The target is a cupin from Croceicoccus: MVVVSESDVMVREPPPHGAIGMSTAYRISDAAPQPRTMEFRRRVLDVGAAIGEHPISHDEVYYVTAGEGVVISDGVEAALKPGMAAYLYEGAVVGMRQTGDAPLSIIIAYPVAAK

The starting antibody Fv, with heavy (HC) and light (LC) chains each numbered sequentially: VH: QVHLVQSGAEVKKPGASVKVSCKASGYTSTDYTMHWVRQAPGQRLEWMGWIYPEYGVARYSQKFQDRVTITRDTSASTAYMELSSLRSEDTAVYYCALRLFGFGSPKSIIWGQGTMVTVSS VL: DIVMTQSPDSLAVSLGERATINCKSSQNLLTSFYGKNYLAWYQQKPGQPPKLLFYWASTRASGVPDRFSGSGSGTDFTLTISSLQAEDVAVYYCHQYKGRRWTFGGGTKVEIK

Folding the sequences together gives this model.
Amino acid sequence: MVVVSESDVMVREPPPHGAIGMSTAYRISDAAPQPRTMEFRRRVLDVGAAIGEHPISHDEVYYVTAGEGVVISDGVEAALKPGMAAYLYEGAVVGMRQTGDAPLSIIIAYPVAAK
Amino acid sequence: QVHLVQSGAEVKKPGASVKVSCKASGYTSTDYTMHWVRQAPGQRLEWMGWIYPEYGVARYSQKFQDRVTITRDTSASTAYMELSSLRSEDTAVYYCALRLFGFGSPKSIIWGQGTMVTVSS
Amino acid sequence: DIVMTQSPDSLAVSLGERATINCKSSQNLLTSFYGKNYLAWYQQKPGQPPKLLFYWASTRASGVPDRFSGSGSGTDFTLTISSLQAEDVAVYYCHQYKGRRWTFGGGTKVEIK
């Protein structure tokens, strides 16, 4: 069993995938030794920030814990607010943009092949 | 800059298959898809399918799903489109096209030079 | 699929005059994600691949002359050549790239009157 405090894995960085703005990443599952079969992260997008569109190679979930945003999947957009999640399918082209006047906090979870 | 170079023209008989290659060079982004589009003489451009080359995930137009296979060779930076059970109406120029993603990158769509495939009885 | 309808099918214009090409999509191409439209314009001459003129409906591709402009939003888009030159004789296509599936307009042949 590995117990992680997210404050121990905090990184200030731009969001991934040709993104806009800045974010705070909590790469929680990085504390688990390889091999592992899933990733679990929290990311806080600053006001005006976005994860750029990119193809995904696995199913993926974005779960909003604070703030508001727009998820895009294959050109279809949905507004997300706290308590809402988007389930995203392998092969989709996806992105996530912060909206409103507060930072957007999301939990990101997806499976990976064991290495 | 990214450049796409396709394989040369092909002449085929009905019932045969054709495999067209598309080599990418000048690579600067990892977030892209490779599309295949054809154009019969005097006709509009017609989308056939796409591949995400990094993982080999491909999707096809419903019209071509039973006859087209899109693949890649990552070591050669090359995508392939294979069309089987050729008919005279498959006579067309076949293009590969690359779509780049991201907010800060150039958002251009880059086309290969085209490959003429002639199907004659 | 998103249907793309171009008009006119052909257009004859005197040298130095304005040419106007319209493109209509069956679905909204404006994305709130980018604040932009998933619409591209191409010029195609015989025996050549399509040449990109505009993406995001109105963003000029490199090397495209100033006499070309792209405008419109949502479902209605326009390509304009403000002063037609001899080298502008070509077929012009609109292209939607919303999502995974691409569709193209039927083309507009531009000729000198």

Every structure and binding effect here is a computed prediction, not a measurement.

## Round 1: HC CDR1

HC Tyr32Leu replaces a ring that only grazes target Pro55. The score is essentially unchanged, so the starting design remains the running best. Leucine grazes the same proline, suggesting that the ring contributes little.

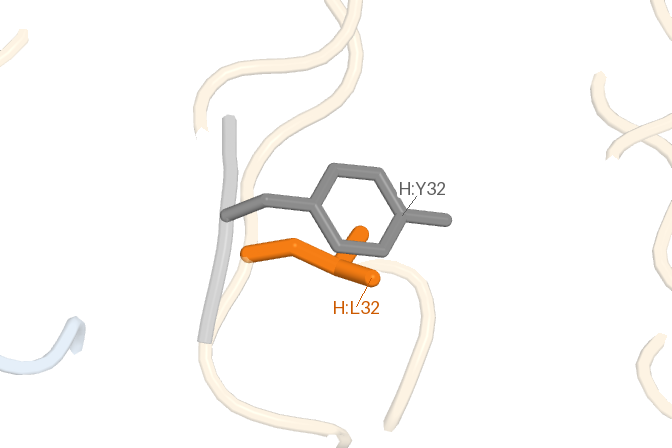
HC Tyr32Leu has no target residue near enough to draw; close-ups show old side chains in gray, new ones in orange and target residues in blue. Only one of the repeated predictions is pictured each time, with dashes for its possible hydrogen bonds; the text follows the consensus of the predictions, so the two can differ.

## Round 2: HC CDR3

HC Phe103Trp enlarges a residue that lies against target Gly18, Ala19, Ile20, Ala50 and Gly52 and forms a backbone hydrogen bond with Gly18. It scores about level and is not kept. Tryptophan retains that bond and the packing on Ile20 and Ala50, trading the rest for target Arg97. Either aromatic seems to suit this nonpolar loop surface.

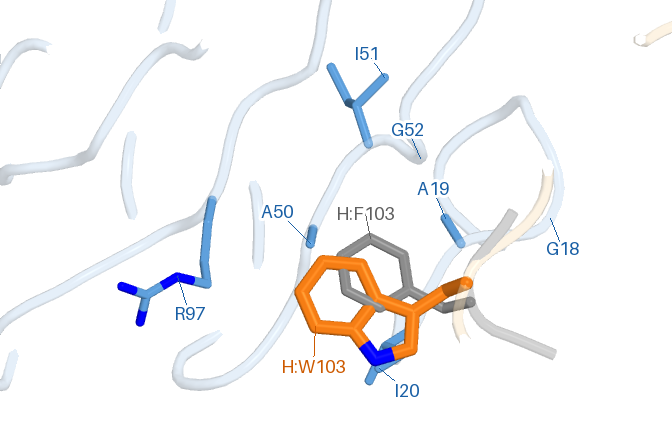
HC Phe103Trp with target Gly18, Ala19, Ile20, Ala50 and Arg97.

## Round 3: HC CDR2 and LC CDR1

HC Val57Ile/LC Thr31Ser changes a valine that skims target Glu90 and Gly91 and a threonine that hydrogen-bonds to target Glu77. The pair is superior by the score and becomes the running best. Serine preserves the hydrogen bond, while the longer isoleucine settles against Gly91. That packing may help, but neither mutation is tested alone.

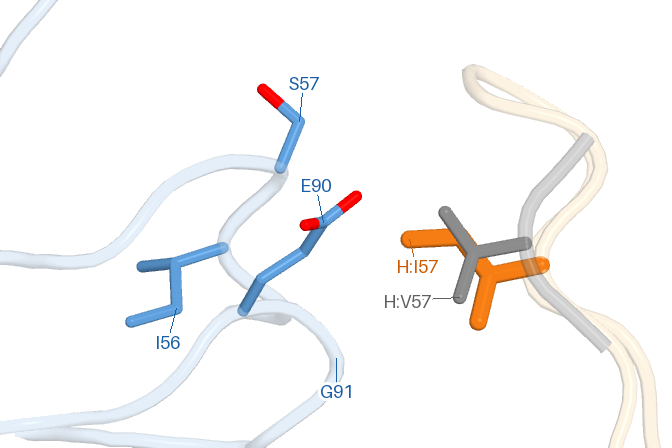
HC Val57Ile with target Ile56, Ser57, Glu90 and Gly91.

## Round 4: HC CDR3 and LC CDR1

Next comes HC Phe101Ile/HC Gly102Ala/HC Gly104Arg/LC Phe33Tyr. HC Phe101 rests on target Glu53 and Val93, both glycines brush target Gly18, and LC Phe33 covers target Val70, Ile72, Glu77 and Gly95 through Arg97.

By the score, this set is far inferior. HC Arg104 and LC Tyr33 add hydrogen bonds to the target backbone, but HC Ile101 barely reaches the surface, HC Ala102 has no steady contact, and HC Asp31 loses target His17. Replacing two flexible glycines may distort the loop, though no single mutation can be blamed.

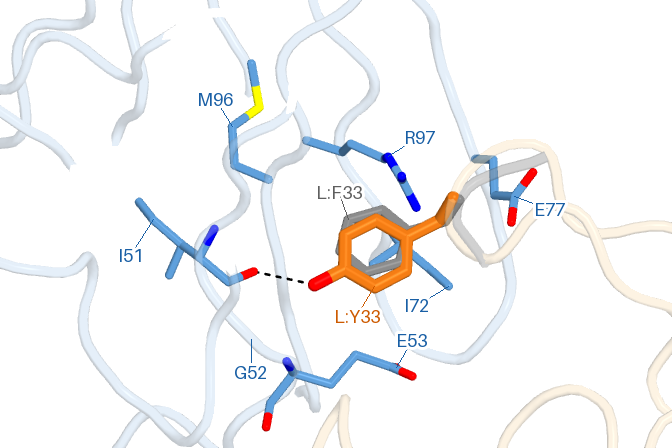
LC Phe33Tyr with target Ile51, Glu53, Ile72, Glu77, Met96 and Arg97.

## Round 5: Four CDRs

HC Asp31Ser/HC Ile57Gln/HC Phe101Trp/LC Arg100Met alters, respectively, a hydrogen bond to target His17, packing on Gly91, packing on Glu53 and Val93, and a salt bridge with Asp74. The variant is far inferior by the score. No reliable pose emerges, so its contacts cannot be read. Removing two charged partners could plausibly contribute.

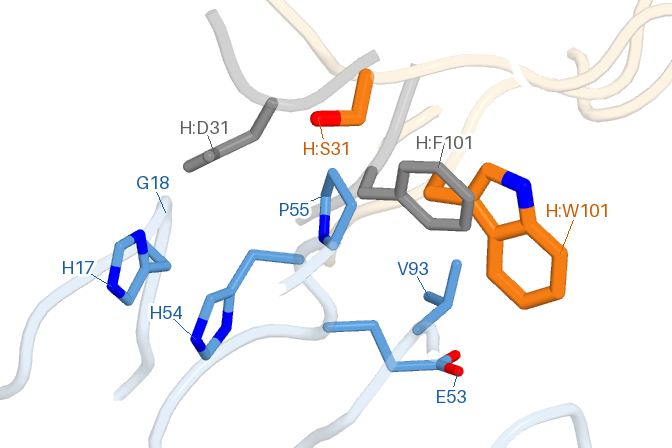
HC Phe101Trp and HC Asp31Ser with target His17, Glu53, Pro55 and Val93.

## Round 6: HC CDR3

HC Phe101Trp now appears alone, enlarging the ring over target Glu53 and Val93. The score marks it as far inferior. Tryptophan touches the same two residues, so the contacts do not explain the drop, although the indole may be too bulky. This mutation could by itself account for much of round 5.

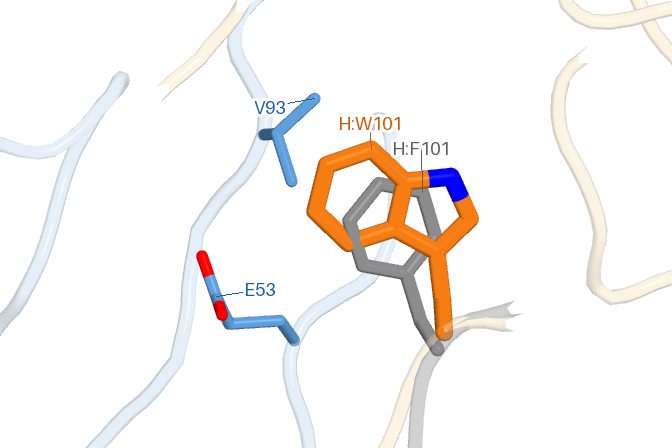
HC Phe101Trp with target Glu53 and Val93.

## Round 7: LC CDR1

LC Tyr34Ala removes a ring that presses against target Glu53 and hydrogen-bonds to it. This proves superior by the score and is carried forward.

Alanine merely brushes target Arg97. However, LC Phe33 gains target Gly52 while losing its backbone bond to Glu77, HC Thr33 reaches target Pro55, and HC Ile57 reaches target Glu90. The tyrosine may have been crowding the interface, costing more than its hydrogen bond returned.

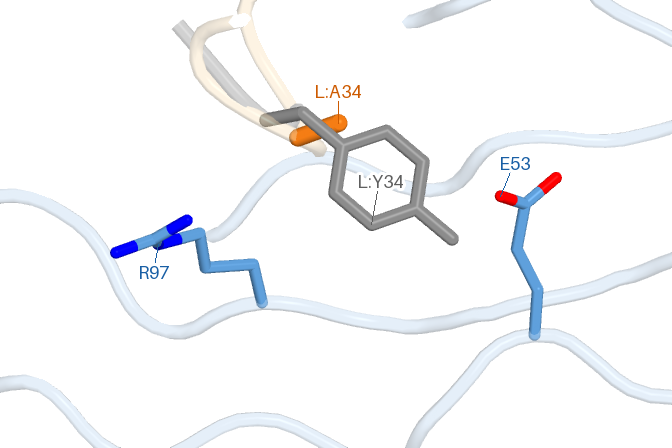
LC Tyr34Ala with target Glu53 and Arg97.

## Round 8: HC CDR2

HC Tyr52Asp swaps the ring lying on target Pro55 for a short acid. The result is inferior by the score. Aspartate still touches Pro55, but a carboxylate is probably a poorer partner for proline's nonpolar ring than an aromatic face.

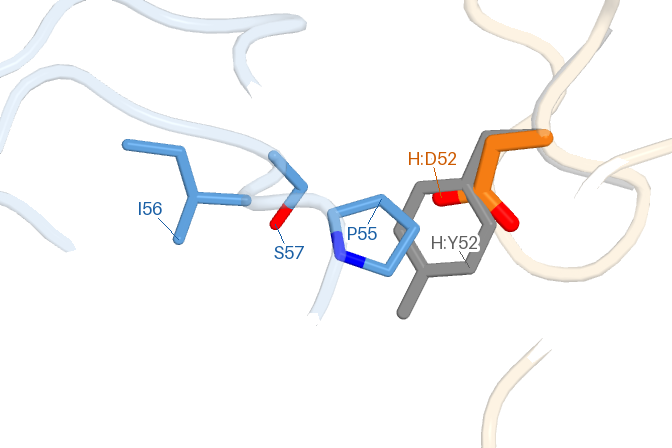
HC Tyr52Asp with target Pro55, Ile56 and Ser57.

## Round 9: HC CDR2

HC Tyr52Gly deletes that same side chain from target Pro55. This one is far inferior by the score. Glycine makes no lasting contact, and although HC Pro53 now meets Pro55, HC Phe103 loses its bond to target Gly18 and its packing on Ala50. The tyrosine likely helps position the wider interface.

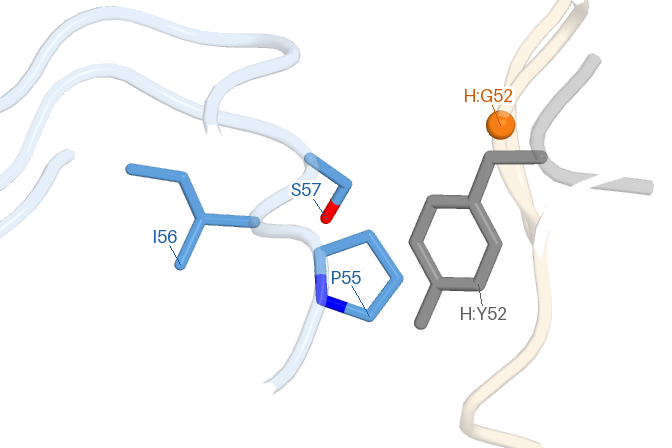
HC Tyr52Gly with target Pro55, Ile56 and Ser57.

## Round 10: HC CDR2

HC Ala58Thr changes a residue with no steady target contact. The score hardly moves, and the running best stands. Threonine also stays clear of the target, and new packing between HC Arg59 and target Gly91 brings no evident benefit.

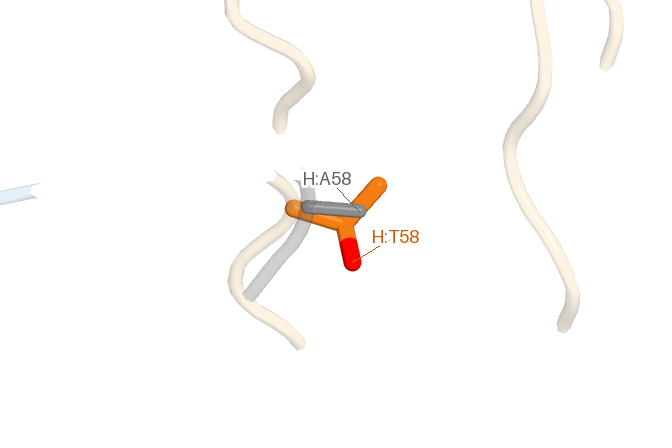
HC Ala58Thr, with no target residue near enough to draw.

## Round 11: HC CDR3 and LC CDR1

HC Gly102His/LC Ala34Glu replaces a glycine skimming target His17, Gly18 and Glu53 and an alanine skimming target Arg97. Together they are far inferior by the score.

LC Glu34 puts negative charge beside target Glu53. HC His102 finds no stable partner, while HC Phe101 loses Glu53 and HC Phe103 loses its bond to Gly18. Charge repulsion and loop distortion are both plausible and cannot be separated here.

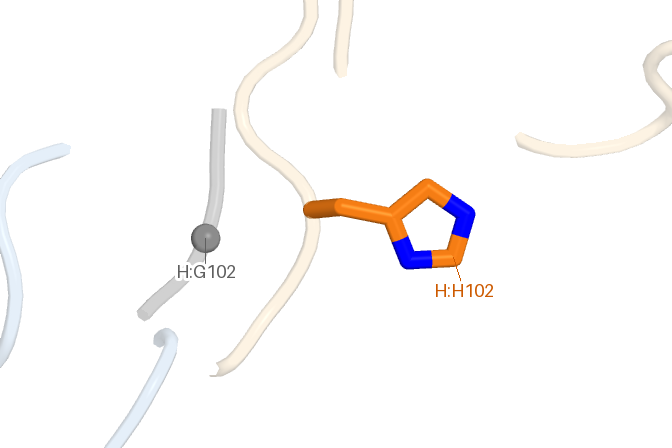
HC Gly102His, with the old binder laid onto the new pose and no target residue near enough to draw.

## Round 12: LC CDR1

LC Gly35Gln adds a side chain where there is no steady target contact. Superior by the score, it takes over as the running best. Glutamine lies against target Arg97, and LC Phe33 regains its backbone bond to target Glu77, although LC Ser32 loses a hydrogen bond there. A long, neutral polar side chain probably suits the arginine by adding contact without repulsion.

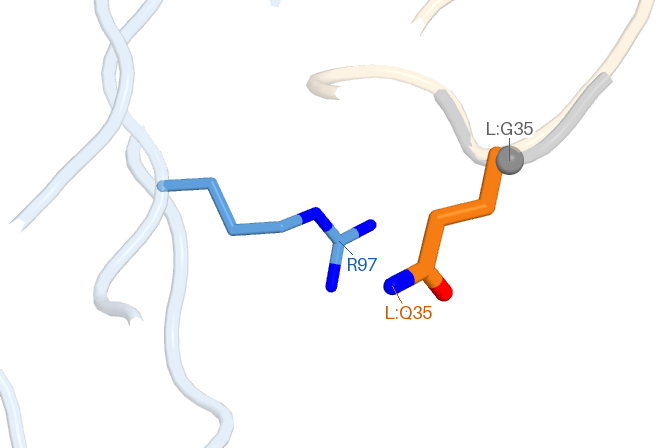
LC Gly35Gln with target Arg97.

## Round 13: HC CDR3

HC Phe101Leu replaces the ring now touching target Glu53, Pro55 and Val93. The two designs score about the same, so it is not adopted here. Leucine keeps all three contacts and adds target His54, while HC Thr33 loses Pro55. Hydrophobic fit apparently matters more than aromaticity.

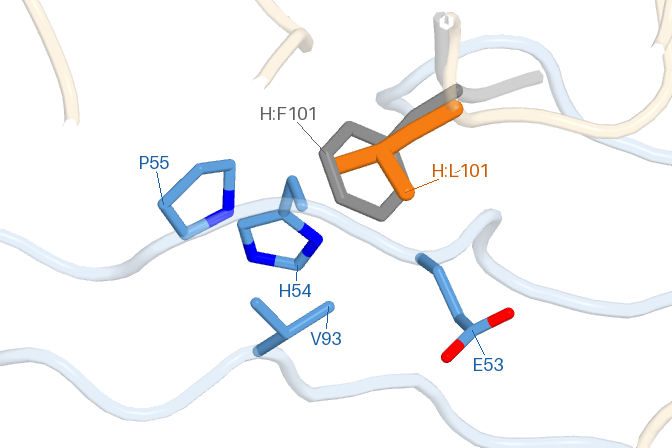
HC Phe101Leu with target Glu53, His54, Pro55 and Val93.

## Round 14: Both CDR1 loops and HC CDR3

This round combines HC Tyr32Val/HC Phe101Leu/LC Leu30Tyr/LC Ser32Leu. HC Tyr32 grazes target Pro55, HC Phe101 sits on Glu53, Pro55 and Val93, LC Leu30 has no steady contact, and LC Ser32 bonds through its backbone to target Glu77.

The combination is superior by the score, and all four are kept. HC Leu101 again adds target His54, HC Val32 still grazes Pro55, LC Tyr30 just reaches Glu77, and LC Leu32 retains the backbone bond. Since HC Phe101Leu is neutral alone, the gain presumably needs at least one of the others, but the contacts do not reveal which.

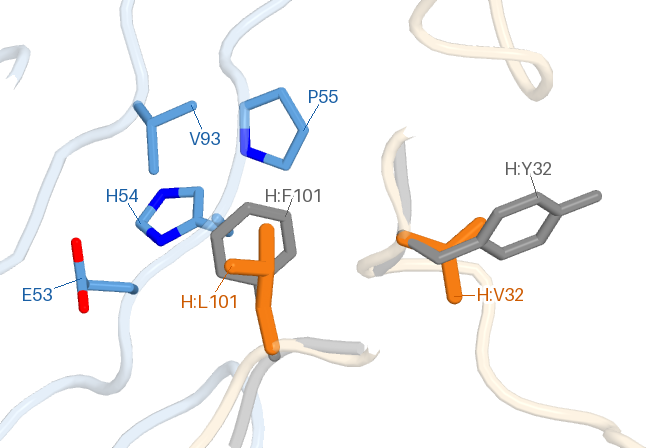
HC Phe101Leu and HC Tyr32Val with target Glu53, His54, Pro55 and Val93.

## Round 15: HC CDR3 and LC CDR1

In HC Arg99Lys/LC Tyr30Gly/LC Leu32Val/LC Phe33Asn, the arginine forms a salt bridge with target Glu53, the tyrosine grazes Glu77, and the leucine's backbone bonds to Glu77. The phenylalanine covers target Gly52, Glu53, Ile72 and Gly95 through Arg97.

The variant comes out far inferior by the score, with no dependable pose. Losing the broad nonpolar contact of LC Phe33 is a likely cause, though it is not isolated.

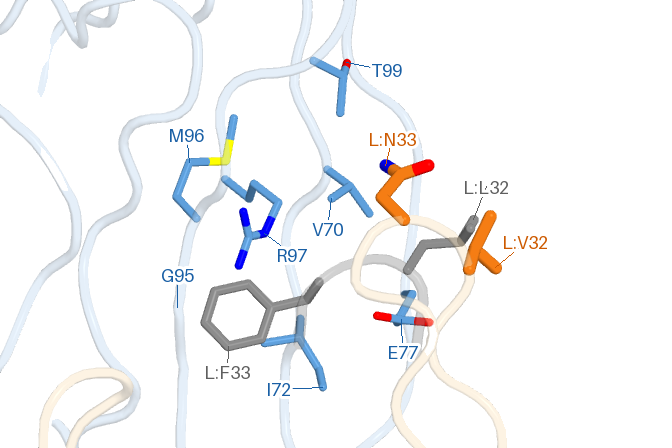
LC Phe33Asn and LC Leu32Val, laid onto the earlier design's pose, with target Val70, Ile72, Glu77, Gly95, Met96 and Arg97.

## What the predictions favor

The overall best is the round 14 design, far superior to the start by the score and with a confidently predicted interface. It carries HC Tyr32Val/Val57Ile/Phe101Leu and LC Leu30Tyr/Thr31Ser/Ser32Leu/Tyr34Ala/Gly35Gln.

Its sequence: VH: QVHLVQSGAEVKKPGASVKVSCKASGYTSTDVTMHWVRQAPGQRLEWMGWIYPEYGIARYSQKFQDRVTITRDTSASTAYMELSSLRSEDTAVYYCALRLLGFGSPKSIIWGQGTMVTVSS VL: DIVMTQSPDSLAVSLGERATINCKSSQNLYSLFAQKNYLAWYQQKPGQPPKLLFYWASTRASGVPDRFSGSGSGTDFTLTISSLQAEDVAVYYCHQYKGRRWTFGGGTKVEIK

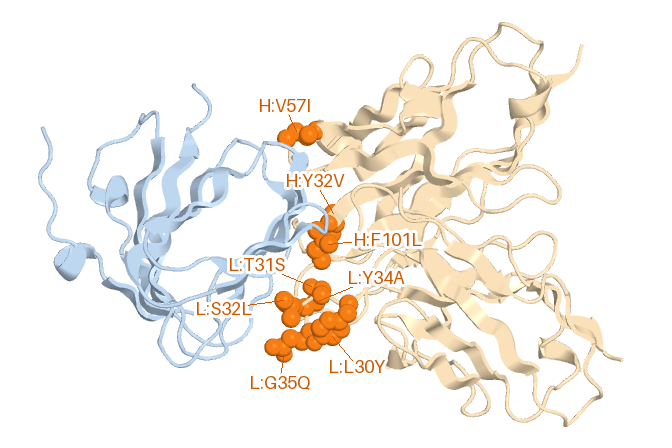
The final complex, with the target pale blue, the binder pale orange and side chains that differ from the start as orange spheres.

The predictions favor nonpolar packing at four sites: tyrosine at HC 52 on target Pro55, leucine or phenylalanine at HC 101 over Glu53 and Val93, an aromatic at HC 103 against Ile20 and Ala50, and phenylalanine at LC 33 across Ile72 and Gly95 through Arg97. Alanine at LC 34 and glutamine at LC 35, beside target Arg97, each improve predicted binding.

The best model also pairs HC Arg99 and LC Tyr38 with target Glu53, LC Arg100 with Asp74, HC Asp31 with His17, and LC Ser31 with Glu77, though none is tested alone.

The predictions disfavor tryptophan at HC 101 and aspartate or glycine at HC 52. On weaker evidence from combined mutations, they also argue against replacing the glycines at HC 102 and 104, putting a small polar residue at LC 33, or placing an acid beside target Glu53.